# Antibody variants at a helix and strand of a PepSY domain

The antibody Fv covers a patch where the end of a helix lies beside a strand on its target, a PepSY domain-containing protein from Ferroplasmaceae. The patch has hydrophobic side chains in the middle and charged ones around the rim.

Target sequence: MDIQNLKDVKNVCLQNIKDIYGENIQEFTINSIVNNGNTWDVSTEFNFEGYHYTVYISLNSDGEIIKFNQVGKTKIG

Starting Fv: VH: EVQLVQSGAEVKKPGSSVKVSCKASGGNFSLSAFSWVRQAPGQGLEWMGGIIIAPDTTNYAQKFQGRVTITADESTSTAYMELSSLRSEDTAVYYCARGELSLIYYLDSWGQGTLVTVSS VL: NFMLTQPHSVSESPGKTVTISCTRSSGSIGGSGVYWYQQRPGSAPTTVIYRGDKRPSGVPDRFSGSIDSSSNSASLTISGLKTEDEADYYCQSYGGSEKIIVFGGGTKLTVL

The two are predicted to dock like this:
């Protein structure tokens, strides 16, 4: 899928997060989106199965993940 | 460009376990998901389970739940599948297959297969 | 869980067109994506179609894929059939809620 705008970035990231973690993603938030020419660097947060996650994703212009870094996983509560 | 090389054929007795390795080269191991797929003689492809490396999560087909364990060692770029309580029906070629993290359900690279024969 | 149903075998002459169907028993086939694999005897499978209609690099454009939502099915179409196309073909999809991969039963293509 070609990335043409920020809405595409959000949709691609959310779908990848659902595919990787699971469908019931809660509180999905994008903290930043940076276009570095050939890549989109995205900071995301979400809740899943009782944990809060912070995940950095880099996408190429075709919407493929070229970097994935789960930098936080903390129990909710 | 991703190459998957599996461990050699094995002959096992009923009730024992087998552990098959799948060494990946090329690509980015941490941005991969690996699946194990078996094929009994003259039969079709059967998905057993898989592992997503970055979040280190596993999923298993219900048929194999409790008998299969899938692991990975990032330092050696190797995925493993262990099947316990072997029966003659487990005689098959076992494939590892790889998908990119952005499309984990697409098995874009396959290993050469490992024949596991279970006989008494 | 769901099943993917394929015809057991199909046959056609060189130069003709063959279509292999893949019908999903429950859940939408279009919502999960469909993948097609070719397997020649003694070899590991290789991809001919991904995401329903896309070809990997190196796969001839005579291989095409499509989705028919009304019949909840996918199709692999091979035009200009060549003897080298004789193989087993598997469709594959996934169950999002259970995060499982499902293969069809496979179709043996014979090139007459």
């Amino acid at each position: 899928m070609d990335i043409q705008n920020l809405k595409d970035v959000k949709n691609v990231c959310l779908q990848n997060i659902k595919d990787i973690y699971g469908e019931n993603i809660q509180e999905f938030t994008i903290n930043s989106i940076v276009n570095n020419g050939n890549t989109w660097d995205v900071s995301t947060e979400f809740n899943f199965e009782g944990y809060h996650y912070t995940v950095y994703i880099s996408l190429n212009s075709d919407g493929e993940i070229i970097k994935f870094n789960q930098v936080g996983k903390t129990k909710i509560g | 460009e991703v190459q998957l090389v599996q461990s050699g054929a094995e002959v096992k007795k009923p009730g024992s376990s087998v552990k098959v390795s799948c060494k990946a080269s090329g690509g980015n191991f941490s941005l991969s998901a690996f699946s194990w797929v078996r094929q009994a003689p003259g039969q079709g492809l059967e998905w057993m389970g898989g592992i997503i490396i970055a979040p280190d999560t596993t999923n298993y087909a219900q048929k194999f739940q409790g008998r299969v364990t899938i692991t990975a060692d990032e330092s050696t770029s190797t995925a493993y599948m262990e099947l316990s309580s072997l029966r003659s029906e487990d005689t098959a070629v076992y494939y590892c297959a790889r998908g990119e993290l952005s499309l984990i359900y697409y098995l874009d690279s396959w290993g050469q297969g490992t024949l596991v024969t279970v006989s008494s | 869980n769901f099943m993917l149903t394929q015809p057991h075998s199909v046959s056609e002459s060189p130069g003709k067109t063959v279509t292999i169907s893949c019908t999903r028993s429950s859940g939408s086939i279009g919502g999960s994506g469909v993948y097609w694999y070719q397997q020649r005897p003694g070899s590991a499978p290789t991809t001919v179609i991904y995401r329903g209609d896309k070809r990997p690099s190196g796969v001839p454009d005579r291989f095409s894929g499509s989705i028919d939502s009304s019949s909840n099915s996918a199709s692999l179409t091979i035009s200009g059939l060549k003897t080298e196309d004789e193989a087993d073909y598997y469709c594959q999809s996934y169950g999002g809620s259970e995060k499982i991969i499902v293969f069809g039963g496979g179709t043996k293509l014979t090139v007459l």

All structures and binding effects here come from computation, not experiment. Binder residues carry H: (heavy chain) or L: (light chain) and are numbered sequentially along each chain; target residues have no prefix. The target's helix ends in Asp19, Ile20 and Tyr21, followed by a loop containing Glu23, while Glu64 and Ile65 lead into the strand from Ile66 to Gln70. Each variant is compared with the template, the best design so far.

## CDR-H2 and the CDR3 loops around Ile20

H:Pro55Ile, in CDR-H2, is expected to be a stronger binder. The proline rests against Ile20 and Tyr21; isoleucine keeps both contacts and also reaches Phe68. Its branched hydrocarbon probably fills the space between helix and strand more fully. This variant becomes the template.

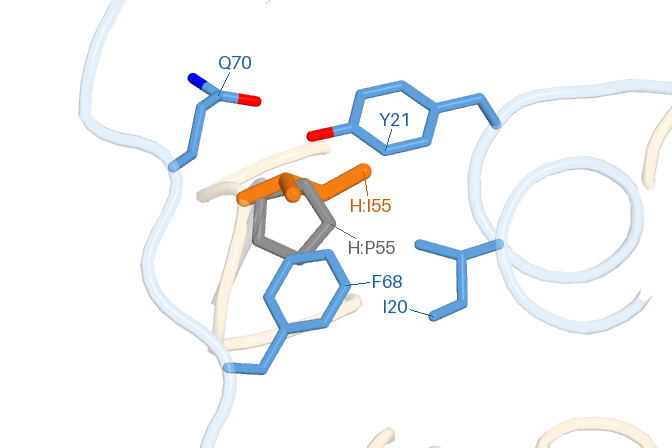
H:Pro55Ile beside Ile20, Tyr21, Phe68 and Gln70, with the old side chain gray, the new one orange and target residues blue. Only one of the repeated predictions is pictured each time, with dashes for its possible hydrogen bonds; the text counts only contacts that most of the models share.

With H:Ser102Phe, in CDR-H3, predicted binding is greatly reduced. The serine hydrogen-bonds to the backbone of Ile65, whereas the variant cannot be placed reliably on the target. Phenylalanine has no hydroxyl to make that bond and may be too bulky so near the backbone. Serine stays.

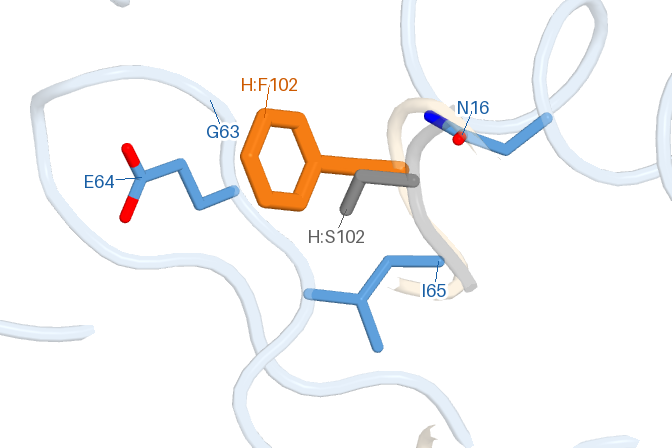
H:Ser102Phe with target residues Asn16, Gly63, Glu64 and Ile65.

Next door, H:Leu101Asp is expected to be a much weaker binder. Leucine lies against Ile20 and Phe68, and no dependable bound model emerges with aspartate. Burying a carboxylate among these nonpolar side chains is likely to be costly, and the template keeps leucine.

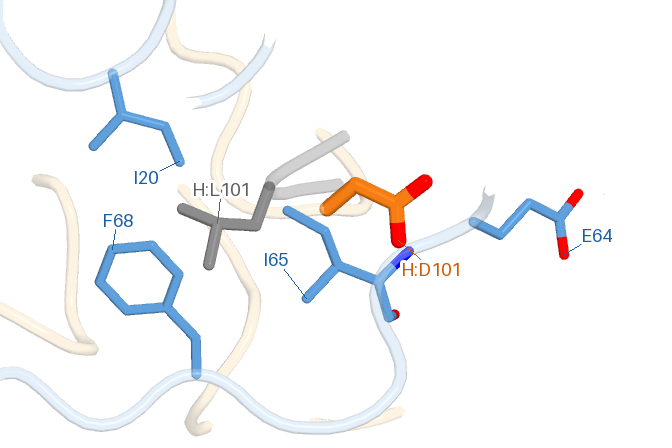
H:Leu101Asp laid onto the earlier design's pose, near Ile20, Glu64, Ile65 and Phe68.

L:Lys99Pro, in CDR-L3, leaves predicted binding about unchanged. Lysine hydrogen-bonds to the backbone of Ile20 and Tyr21 and leans on Tyr21, while proline only grazes the helix end. Elsewhere, H:Ile55 gains contact with Gln70, and H:Ile104 with Asp19 and Ile20, which may offset the loss. The replacement is not carried forward.

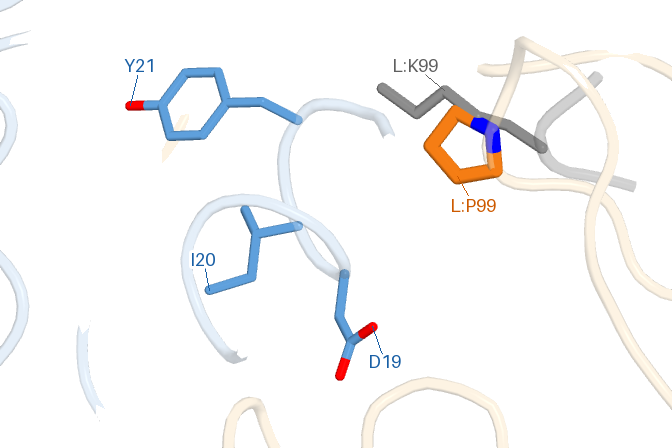
L:Lys99Pro beside Asp19, Ile20 and Tyr21.

H:Ser102Lys sharply reduces predicted binding and is set aside. It removes the hydroxyl that bonds to the Ile65 backbone, and the complex becomes uncertain. Lysine can donate hydrogen bonds too, so this result, alongside phenylalanine's, suggests that the site needs a short side chain.

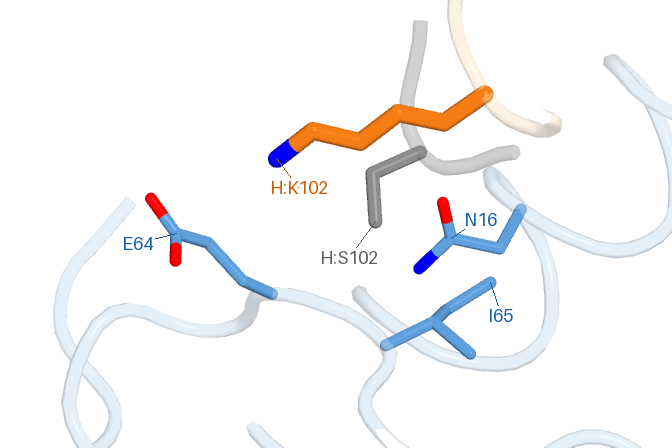
H:Ser102Lys with Asn16, Glu64 and Ile65.

The combination H:Ile55Lys/H:Leu101Asn/H:Ser102Val is expected to be a far weaker binder, and the template stands. Polar groups replace the hydrocarbons covering Ile20, Tyr21 and Phe68, and valine cannot make serine's side-chain bond to Ile65. Any of these could hurt, but the variant has no trustworthy bound structure and their effects cannot be separated.

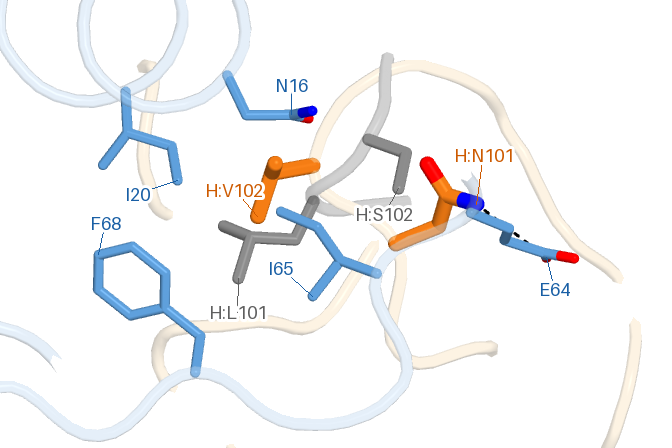
H:Leu101Asn/H:Ser102Val among Asn16, Ile20, Glu64, Ile65 and Phe68.

For H:Ile55Tyr, predicted binding is greatly reduced. Isoleucine fits against Ile20, Tyr21 and Phe68, but with tyrosine the binding arrangement is unresolved. Since proline is accommodated and isoleucine does better, the space probably suits a medium aliphatic group more than a long ring with a polar tip. Isoleucine remains.

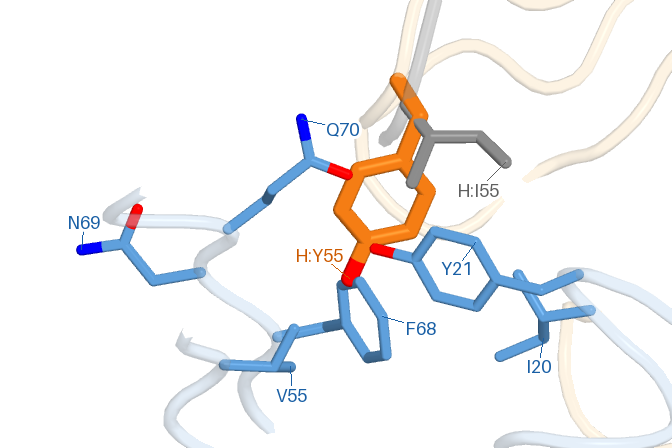
H:Ile55Tyr overlaid on the earlier design's pose, with target residues including Ile20, Tyr21, Phe68 and Gln70.

## The strand backbone and the acidic rim

H:Ser30Tyr, in CDR-H1, improves predicted binding and joins the template. Serine has no lasting contact with the target, whereas tyrosine hydrogen-bonds to the backbone of Phe68. The ring appears to carry the hydroxyl across a gap that serine cannot span.

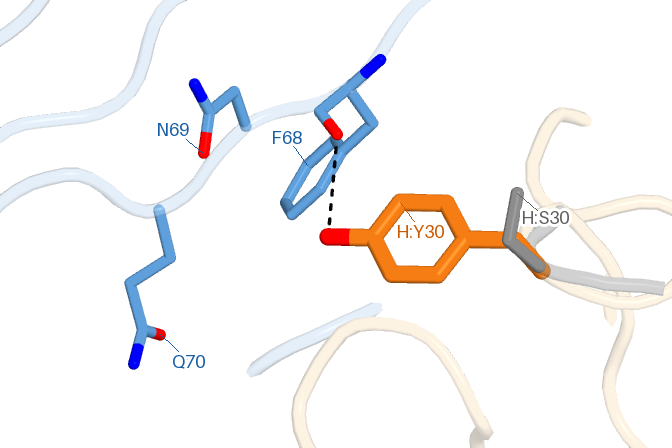
H:Ser30Tyr beside Phe68, Asn69 and Gln70.

In CDR-H3, H:Tyr105Lys is expected to be a weaker binder. Tyrosine's hydrogen bond to the Asp19 backbone gives way to a salt bridge with the same residue, and H:Leu31 gains contact with Lys67. Charged groups pay to shed their water, so the ion pair may be worth less than a backbone bond from a rigid ring. Tyrosine is retained.

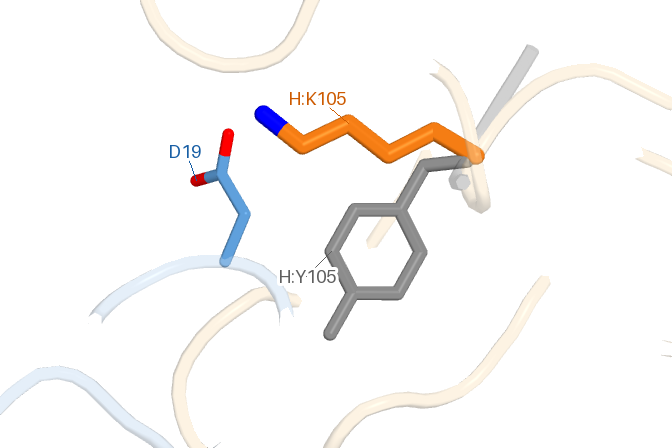
H:Tyr105Lys next to Asp19.

Predicted binding is much reduced for H:Ile52Trp/H:Ala54Phe/H:Tyr105Arg, which is not adopted. In the template, CDR-H2 sets H:Ile52 against Ile20 and H:Ala54 against Phe68, while H:Tyr105 bonds to the Asp19 backbone. The variant finds no convincing placement. Large rings may crowd the hydrophobic centre, and arginine removes the tyrosine bond, but no single replacement can be blamed.

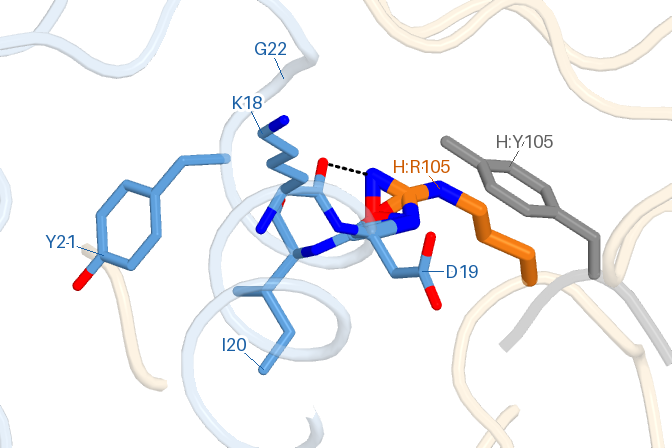
H:Tyr105Arg with the target stretch from Lys18 to Gly22.

H:Glu100Thr/L:Gly31Arg/L:Ser32Tyr is expected to be a stronger binder and becomes the template. In CDR-H3, threonine makes no persistent contact but removes a negative charge close to Glu64. In CDR-L1, where neither original residue engages the target steadily, arginine forms salt bridges with Asp19 and Glu23, and tyrosine brushes Glu23. H:Ile104 also gains contact with Ile20. A better charge match to the acidic rim is a plausible cause, though this variant alone cannot divide the credit.

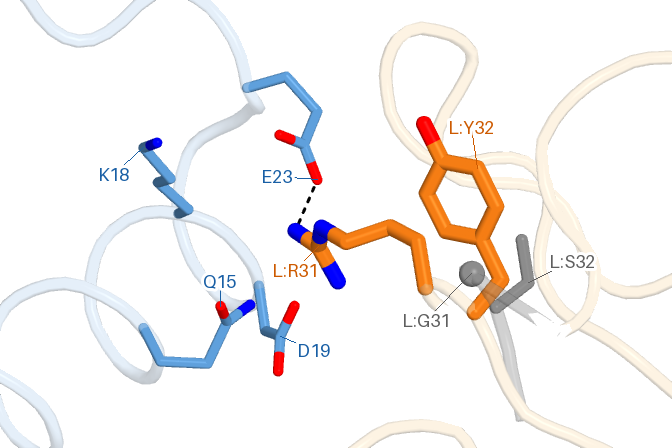
L:Gly31Arg/L:Ser32Tyr with Gln15, Lys18, Asp19 and Glu23.

## Side chains along the strand and helix end

H:Leu31Ile, in CDR-H1, greatly reduces predicted binding. Leucine lies along Ile65, Ile66 and Lys67; isoleucine holds only Ile66, and neighbouring H:Tyr30 loses its bond to the Phe68 backbone. The two side chains are isomers, so shape is the likely cause: branching closer to the backbone may shift how the loop sits. Leucine is kept.

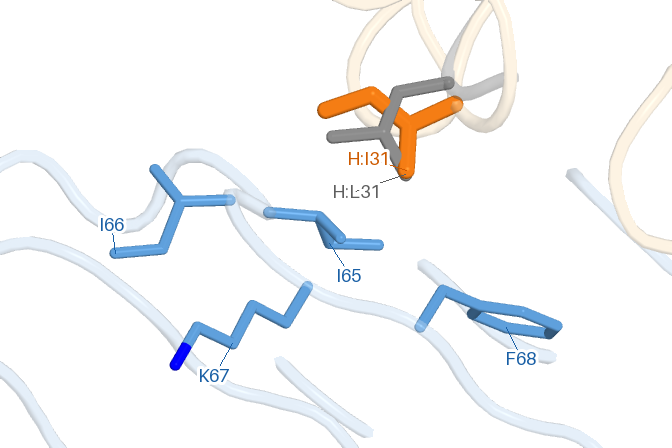
H:Leu31Ile alongside Ile65, Ile66, Lys67 and Phe68.

On the light chain, L:Arg31Leu is expected to be a weaker binder. The salt bridges to Asp19 and Glu23 disappear, and leucine finds no stable contact in their place. This single replacement supports a contribution from the arginine itself, which stays in the template.

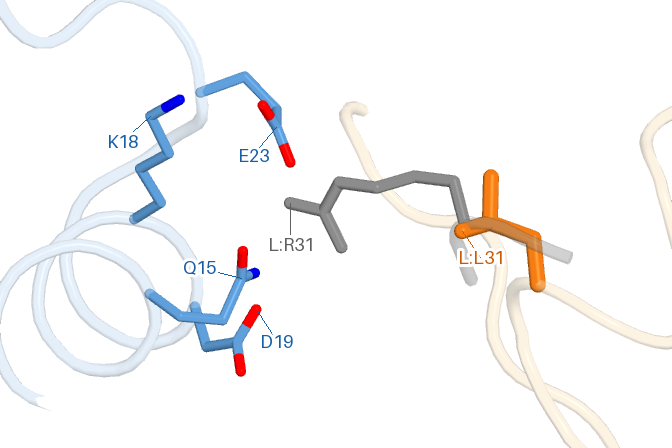
L:Arg31Leu near Gln15, Lys18, Asp19 and Glu23.

With H:Leu101Tyr, predicted binding is severely reduced. Leucine nestles among Ile20, Ile65 and Phe68, and the tyrosine variant yields no reliable complex. Taken with the aspartate result, this suggests a site that selects for size as well as nonpolar character. The replacement is dropped.

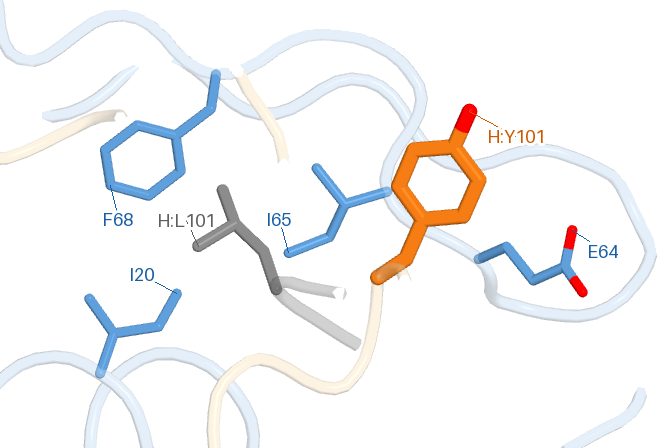
H:Leu101Tyr superimposed on the earlier design's pose, with Ile20, Glu64, Ile65 and Phe68.

H:Ile52Leu reduces predicted binding and is not kept. Leucine sits more fully against Ile20, which isoleucine only skims in this template, so the local contact does not explain the result. L:Arg31 loses its salt bridge with Asp19, however, perhaps through a small shift of the whole Fv.

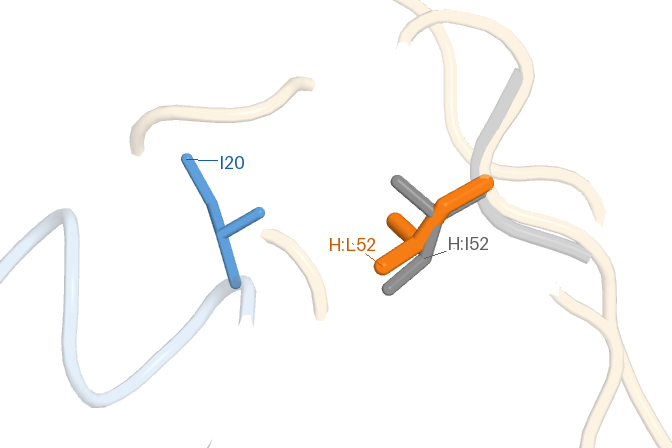
H:Ile52Leu beside Ile20.

Predicted binding is essentially unchanged by L:Lys99Arg. Both side chains rest on Tyr21 and hydrogen-bond to its backbone; arginine adds a bond to the Ile20 backbone, and H:Tyr105 gains packing against Asp19. With proline also neutral, this position seems tolerant. The template keeps lysine.

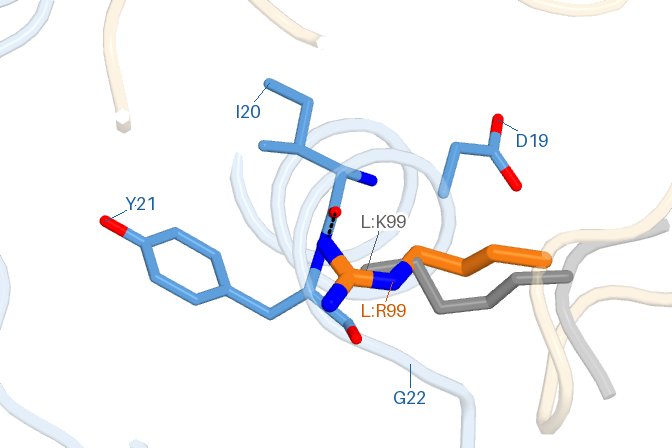
L:Lys99Arg with Asp19, Ile20, Tyr21 and Gly22.

## The whole interface

The best design carries H:Ser30Tyr/H:Pro55Ile/H:Glu100Thr/L:Gly31Arg/L:Ser32Tyr. It is expected to be a much stronger binder than the start, and its interface is modelled with moderate confidence.

Final Fv: VH: EVQLVQSGAEVKKPGSSVKVSCKASGGNFYLSAFSWVRQAPGQGLEWMGGIIIAIDTTNYAQKFQGRVTITADESTSTAYMELSSLRSEDTAVYYCARGTLSLIYYLDSWGQGTLVTVSS VL: NFMLTQPHSVSESPGKTVTISCTRSSGSIGRYGVYWYQQRPGSAPTTVIYRGDKRPSGVPDRFSGSIDSSSNSASLTISGLKTEDEADYYCQSYGGSEKIIVFGGGTKLTVL

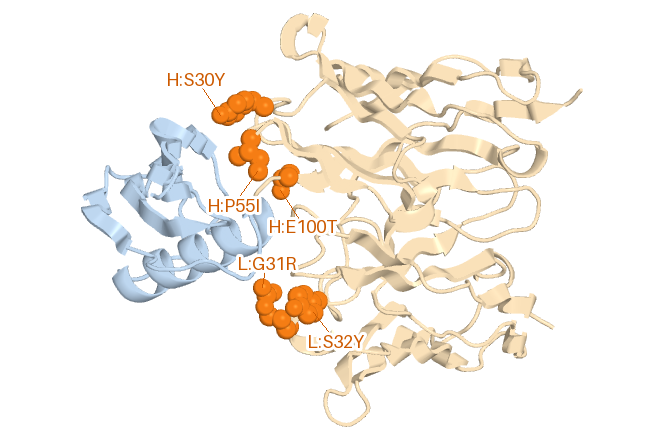
The final complex, with the target pale blue, the binder pale orange and side chains that differ from the start as orange spheres.

The predictions favor medium aliphatic side chains over the target's Ile20 and Phe68, with isoleucine at H:55 and leucine at H:101, supported by leucine at H:31 along the strand. Around this centre they favor hydroxyls that reach the target backbone: tyrosine at H:30 and H:105, and compact serine at H:102. At the acidic rim they favor arginine at L:31; a neutral residue at H:100 may help, though it is never tested alone. Position L:99 accepts lysine, arginine or proline.

The predictions argue against aromatic rings at H:55, H:101 and H:102, aspartate in the hydrophobic centre, and lysine in place of the hydroxyl residues at H:102 or H:105. Even exchanging leucine and isoleucine at H:31 or H:52 reduces predicted binding, so this surface appears to need a match in shape as well as chemistry.